# Mutating a minibinder against a BppU N-terminal domain-containing protein

A lone glutamate is the only charged side chain in an otherwise largely nonpolar site on the target, a BppU N-terminal domain-containing protein from Aurantimonas coralicida. Facing it is an 86-residue minibinder. All structures and binding effects here are computed, not measured, and may be mistaken.

Target sequence: MAQPPTRLKRGDRSPIFDSVMRDRDGNPISLLGATARFLMRDATDRSNVVIVAPATIVNPLAVAPDPDLGRITYSWSATDTVTPGKFEAEVEVTFAGGIVETFPNVGYHDVIIEQDIA

Starting binder: MSKKERIKEMIKEVKEIHEKYEEKLKKHKRYPKEEKEIKKYLKENGIEVIEDGKKNIVKFGDEEIRVYYLGLLLLMRMMKRAEANQ

On the target, that glutamate, E101, lies in a strand, as do F95 and I99. Loops supply S30, L32, G33, P60, L61, V63, A96 and G97. Each mutant is made from and compared with the baseline, the best design so far.

## N85D

Does N85D confer improved recognition of the target?

Prediction: No, recognition is essentially unaffected. Near the end of binder helix 3, asparagine and aspartate both rest against target I99. Their similar shapes may matter more here than the added charge. The baseline keeps N85.

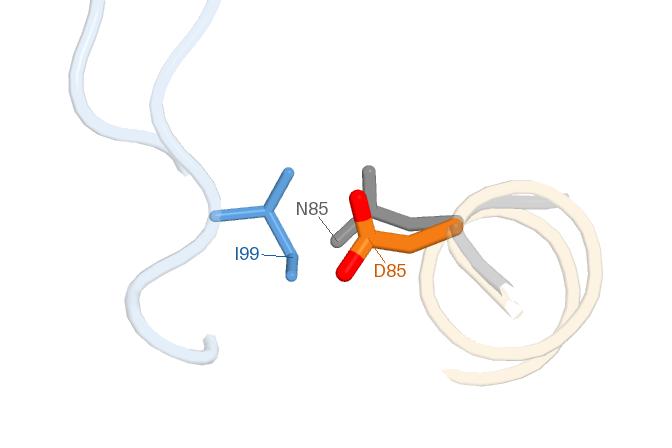
N85D beside target I99, with the old side chain gray, the new one orange and target residues blue. The close-ups each come from a single predicted structure, whose polar contacts are dashed; only those that persist from model to model count as bonds in the text.

## H28F

For binding, is H28F an upgrade or a downgrade?

Prediction: Neither; a sideways move. H28, in a binder loop, hydrogen-bonds to the backbone of target L61 and leans on target V63. Phenylalanine keeps only the V63 contact, suggesting the hydrogen bond is dispensable. H28 stays.

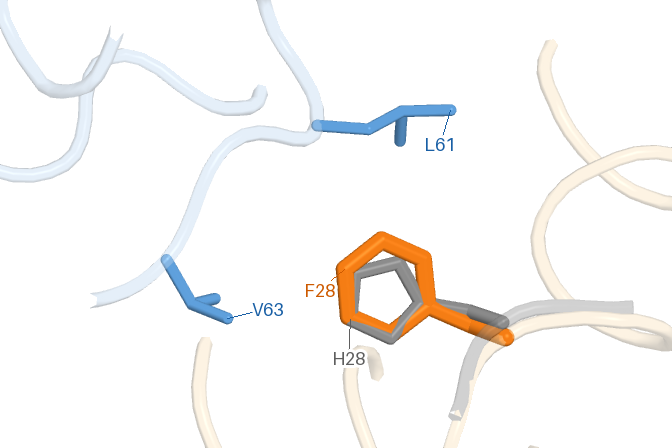
H28F with target L61 and V63.

## R81Q

What happens to affinity when R81Q is introduced?

Prediction: Affinity falls sharply. From binder helix 3, R81 lies against target F95 and I99 and forms a salt bridge with E101. Glutamine is shorter and uncharged, probably a poor substitute for that combination, and the mutant cannot be placed reliably on the target. R81 stays.

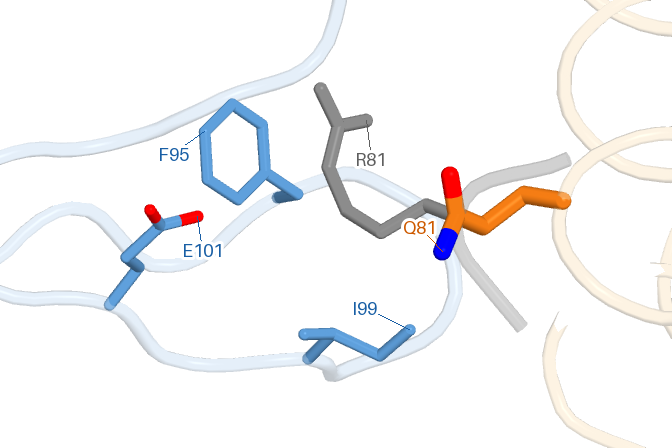
R81Q with target F95, I99 and E101.

## E13N

Does E13N make the binder bind better?

Prediction: No, it binds worse. E13, in binder helix 1, contacts target A96 and hydrogen-bonds to the backbone of G97. Asparagine may be too short to do both, though the mutant's pose is too uncertain to tell. The mutation is dropped.

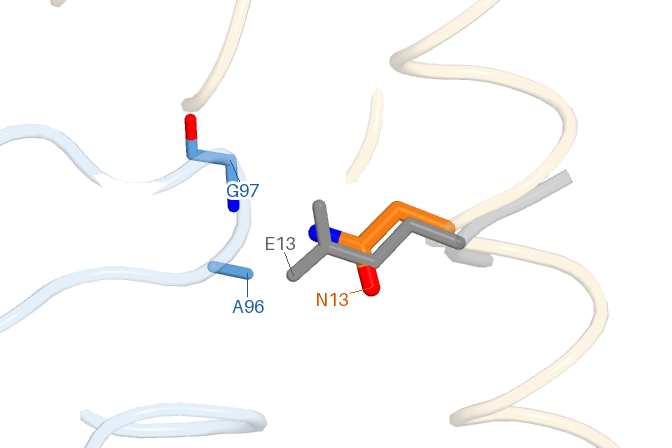
E13N with target A96 and G97.

## H18Q

Is the effect of H18Q on affinity enhancing, neutral or detrimental?

Prediction: Enhancing. Neither residue at this position in binder helix 1 keeps a consistent contact with the target, so contacts do not explain the gain. Glutamine generally suits helices better than histidine, which might help indirectly. H18Q joins the baseline.

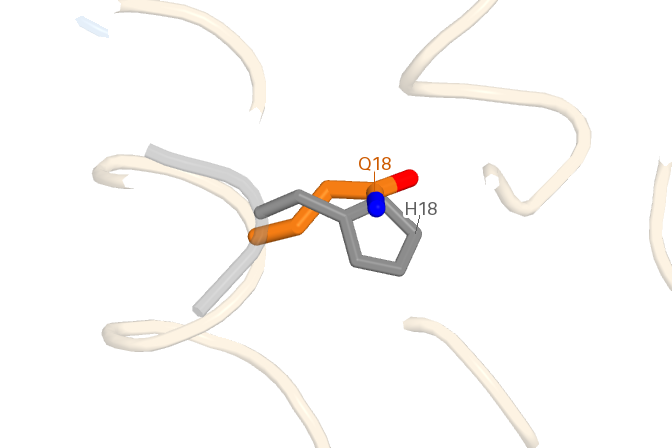
H18Q, with no target residue close enough to be drawn.

## L73R

What is the binding consequence of L73R?

Prediction: Enhanced binding. In binder helix 3, L73 has no lasting target contact, while arginine just grazes target S30 and V63. Elsewhere, binder R81 loses its salt bridge to target E101. These changes hardly explain the gain; shedding a leucine that the interface does not use may help. The baseline becomes H18Q/L73R.

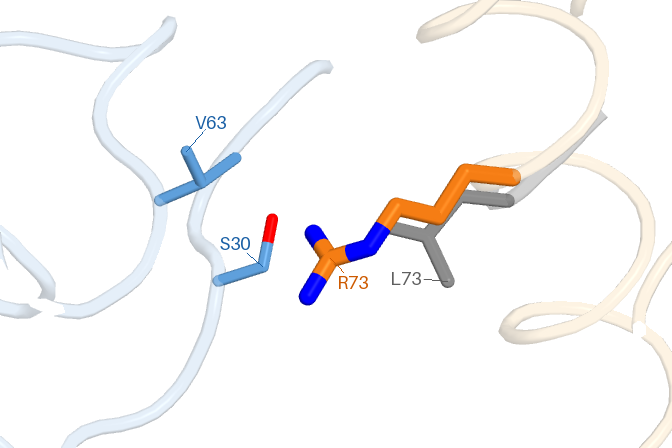
L73R with target S30 and V63.

## R81E

Does R81E improve recognition of the target?

Prediction: No, recognition worsens greatly. Even without its salt bridge, binder R81 covers target F95 and I99. Glutamate keeps only I99 and brings a negative charge close to target E101, so lost packing and repulsion probably both contribute. The baseline is unchanged.

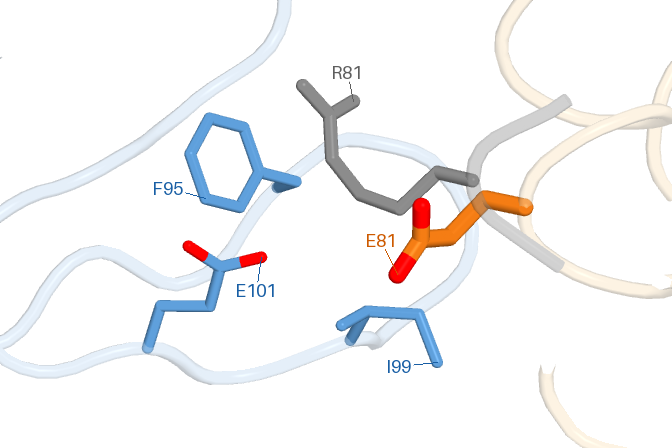
R81E with target F95, I99 and E101.

## R81Y

Is R81Y an upgrade or a downgrade for binding?

Prediction: A large downgrade. Tyrosine contacts target F95 and I99 just as arginine does, so touching them is apparently not enough. Arginine's flexible reach and positive charge near target E101 may matter even without a formed salt bridge. R81 is retained.

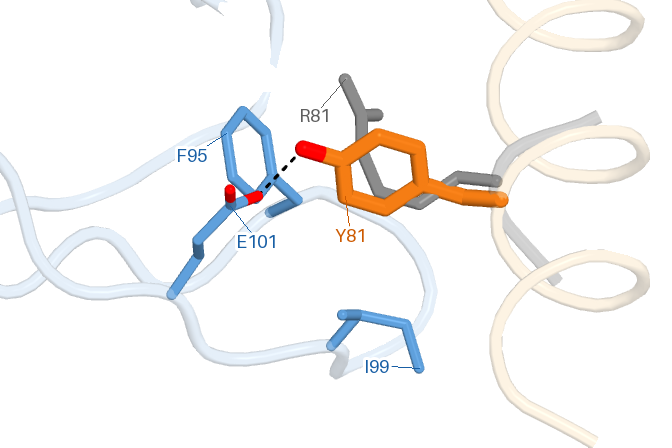
R81Y with target F95, I99 and E101.

## R77H

How does affinity respond to R77H?

Prediction: It drops steeply. R77, in binder helix 3, only brushes target S30, yet the histidine mutant has no dependable bound arrangement. So light a contact does not explain the loss, although arginine's length or charge may be involved. R77 stays.

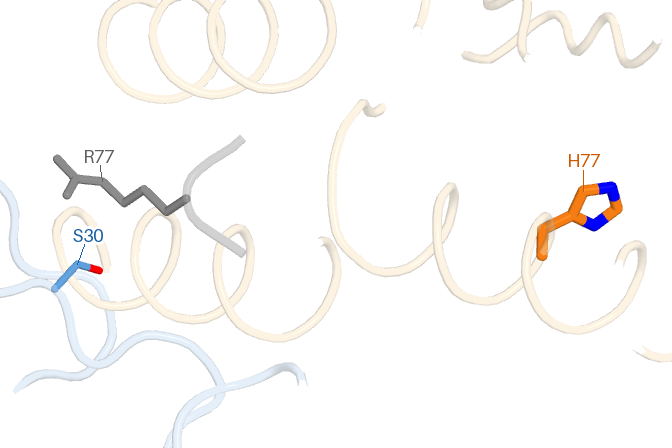
R77H laid onto the baseline's pose, with target S30.

## H28N

Does the binder hold the target better with H28N?

Prediction: No, binding stays about the same. The binder loop gives up its hydrogen bond to target L61 and its packing against V63, leaving asparagine faintly touching L61. Meanwhile binder L70 picks up target V63, possibly compensating. The baseline keeps H28.

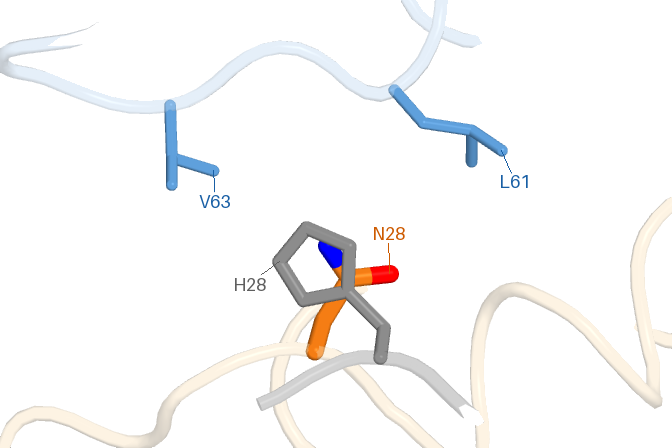
H28N with target L61 and V63.

## K24L

Does K24L count as enhancing, neutral or detrimental for affinity?

Prediction: Detrimental. Lysine and leucine both sit against target L61 from binder helix 1, so the contacts leave the loss unexplained. Lysine may suit this spot because its carbon chain can pack while its charged tip stays in water. K24 remains.

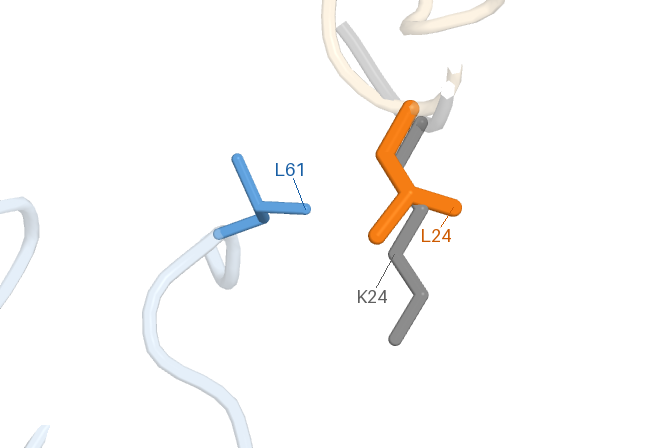
K24L with target L61.

## L74M

What does L74M mean for binding?

Prediction: Reduced binding. L74, in binder helix 3, presses against target L32. Methionine keeps that contact and also reaches target A96, but a wider reach need not mean a better fit. Branched, less flexible leucine may settle more snugly, and it stays in the baseline.

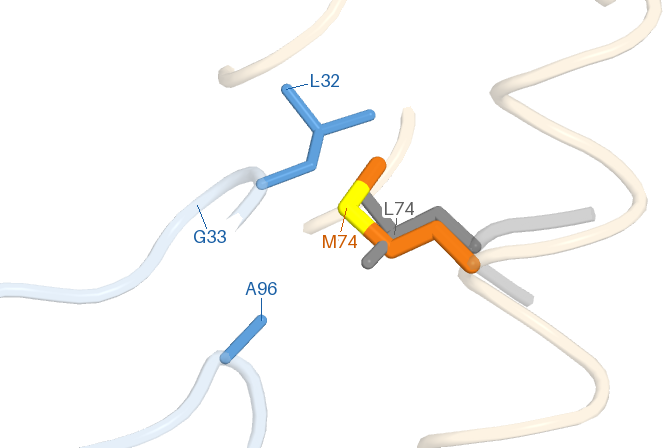
L74M with target L32, G33 and A96.

## I17V

Is the target better recognized with I17V?

Prediction: No, recognition is about the same. I17, in binder helix 1, meets target L32 and G33. Valine, one carbon smaller, retains only L32, which suggests the G33 contact adds little. The mutation is not carried forward.

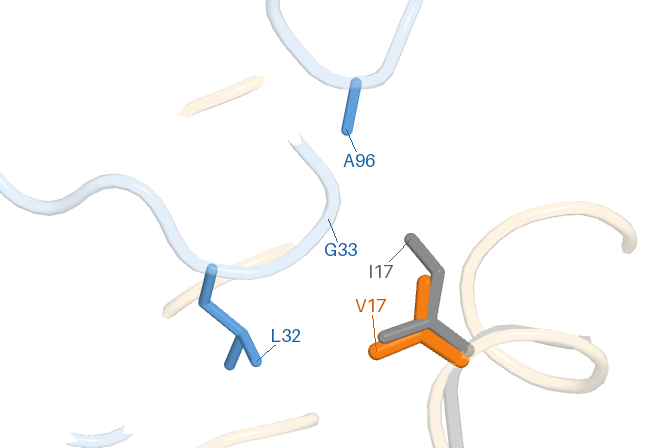
I17V with target L32, G33 and A96.

## E13Q

For binding, is E13Q a step up or a step down?

Prediction: A step down. Glutamine preserves the hydrogen bond to the backbone of target G97 but loses the contact with A96. Since asparagine also fares worse, glutamate's charge may count, perhaps by making it a stronger hydrogen-bond acceptor. The binder keeps E13.

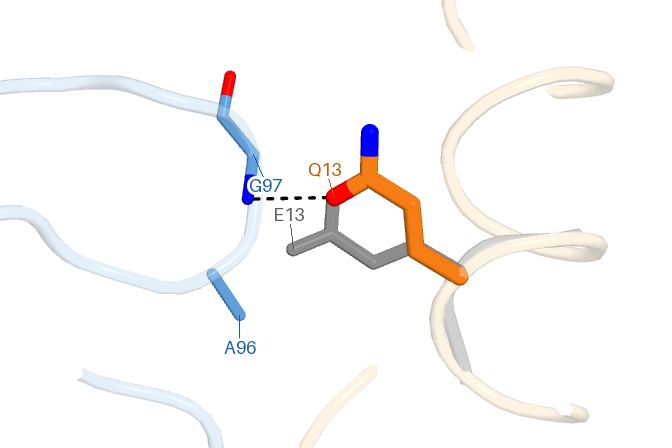
E13Q with target A96 and G97.

## R73P

What happens to affinity when the binder receives R73P?

Prediction: Affinity rises. Arginine's glancing contacts with target S30 and V63 disappear, and proline makes no stable ones of its own. Contacts do not account for this result, and proline usually disrupts helices. Both replacements may benefit from removing the original leucine, with proline perhaps also adjusting the shape of helix 3. P73 enters the baseline.

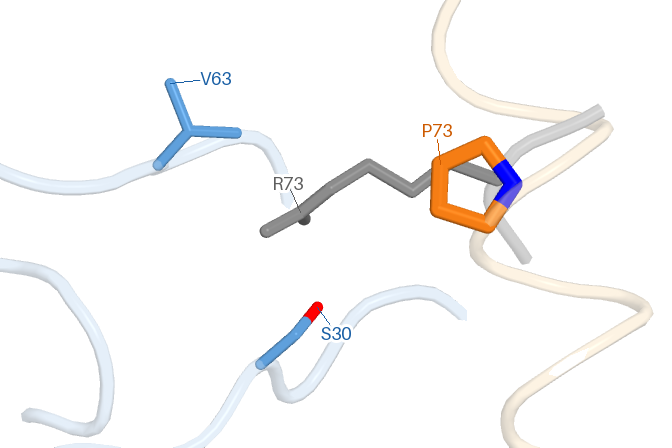
R73P with target S30 and V63.

## L25A

Does L25A make the binder bind better?

Prediction: No, it binds far worse. In this baseline, L25 of binder helix 1 nestles against target L61. With alanine, no trustworthy pose emerges. A single methyl group probably leaves a gap at the interface or within the binder's own fold. L25 stays.

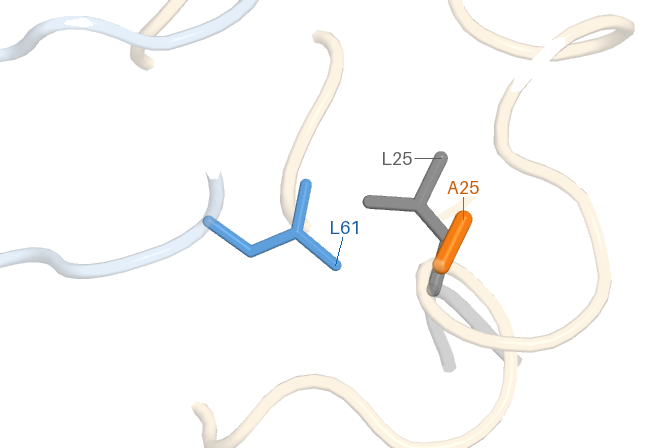
L25A with target L61.

## The resulting design

The best design is H18Q/L73P, with position 73 reached by way of arginine. It is predicted to bind far better than the starting binder, and its interface is modelled with confidence.

Final binder: MSKKERIKEMIKEVKEIQEKYEEKLKKHKRYPKEEKEIKKYLKENGIEVIEDGKKNIVKFGDEEIRVYYLGLPLLMRMMKRAEANQ

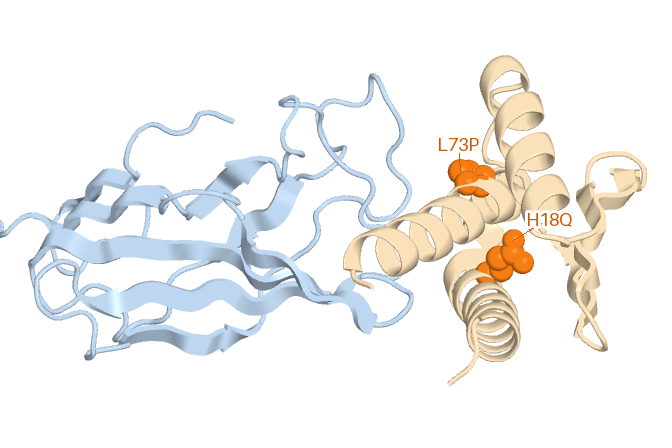
The final complex, with the target pale blue, the binder pale orange and the side chains of H18Q/L73P as orange spheres.

## What does this target want from a binder?

The predictions favor arginine at binder positions 81 and 77. In the final model, R81 lies across target F95 and I99 and again pairs with E101, while R77 hydrogen-bonds to target S30. They also favor glutamate at binder position 13, facing target A96 and the G97 backbone.

Around target L32 and L61, the models favor nonpolar packing from binder L25, L74, isoleucine or valine at 17, and probably the carbon chain of K24. Binder Y21 and L70 share this patch, and binder M78 covers target A96, but these three are untested.

Binder positions 28 and 85 tolerate the substitutions tried. The retained gains come from Q18 and P73, neither in steady contact with the target, so positions outside the interface deserve attention too.

The predictions argue against replacing either arginine, placing negative charge beside target E101, swapping binder E13 for a neutral amide, shrinking L25 to alanine, or using leucine at 24 or methionine at 74.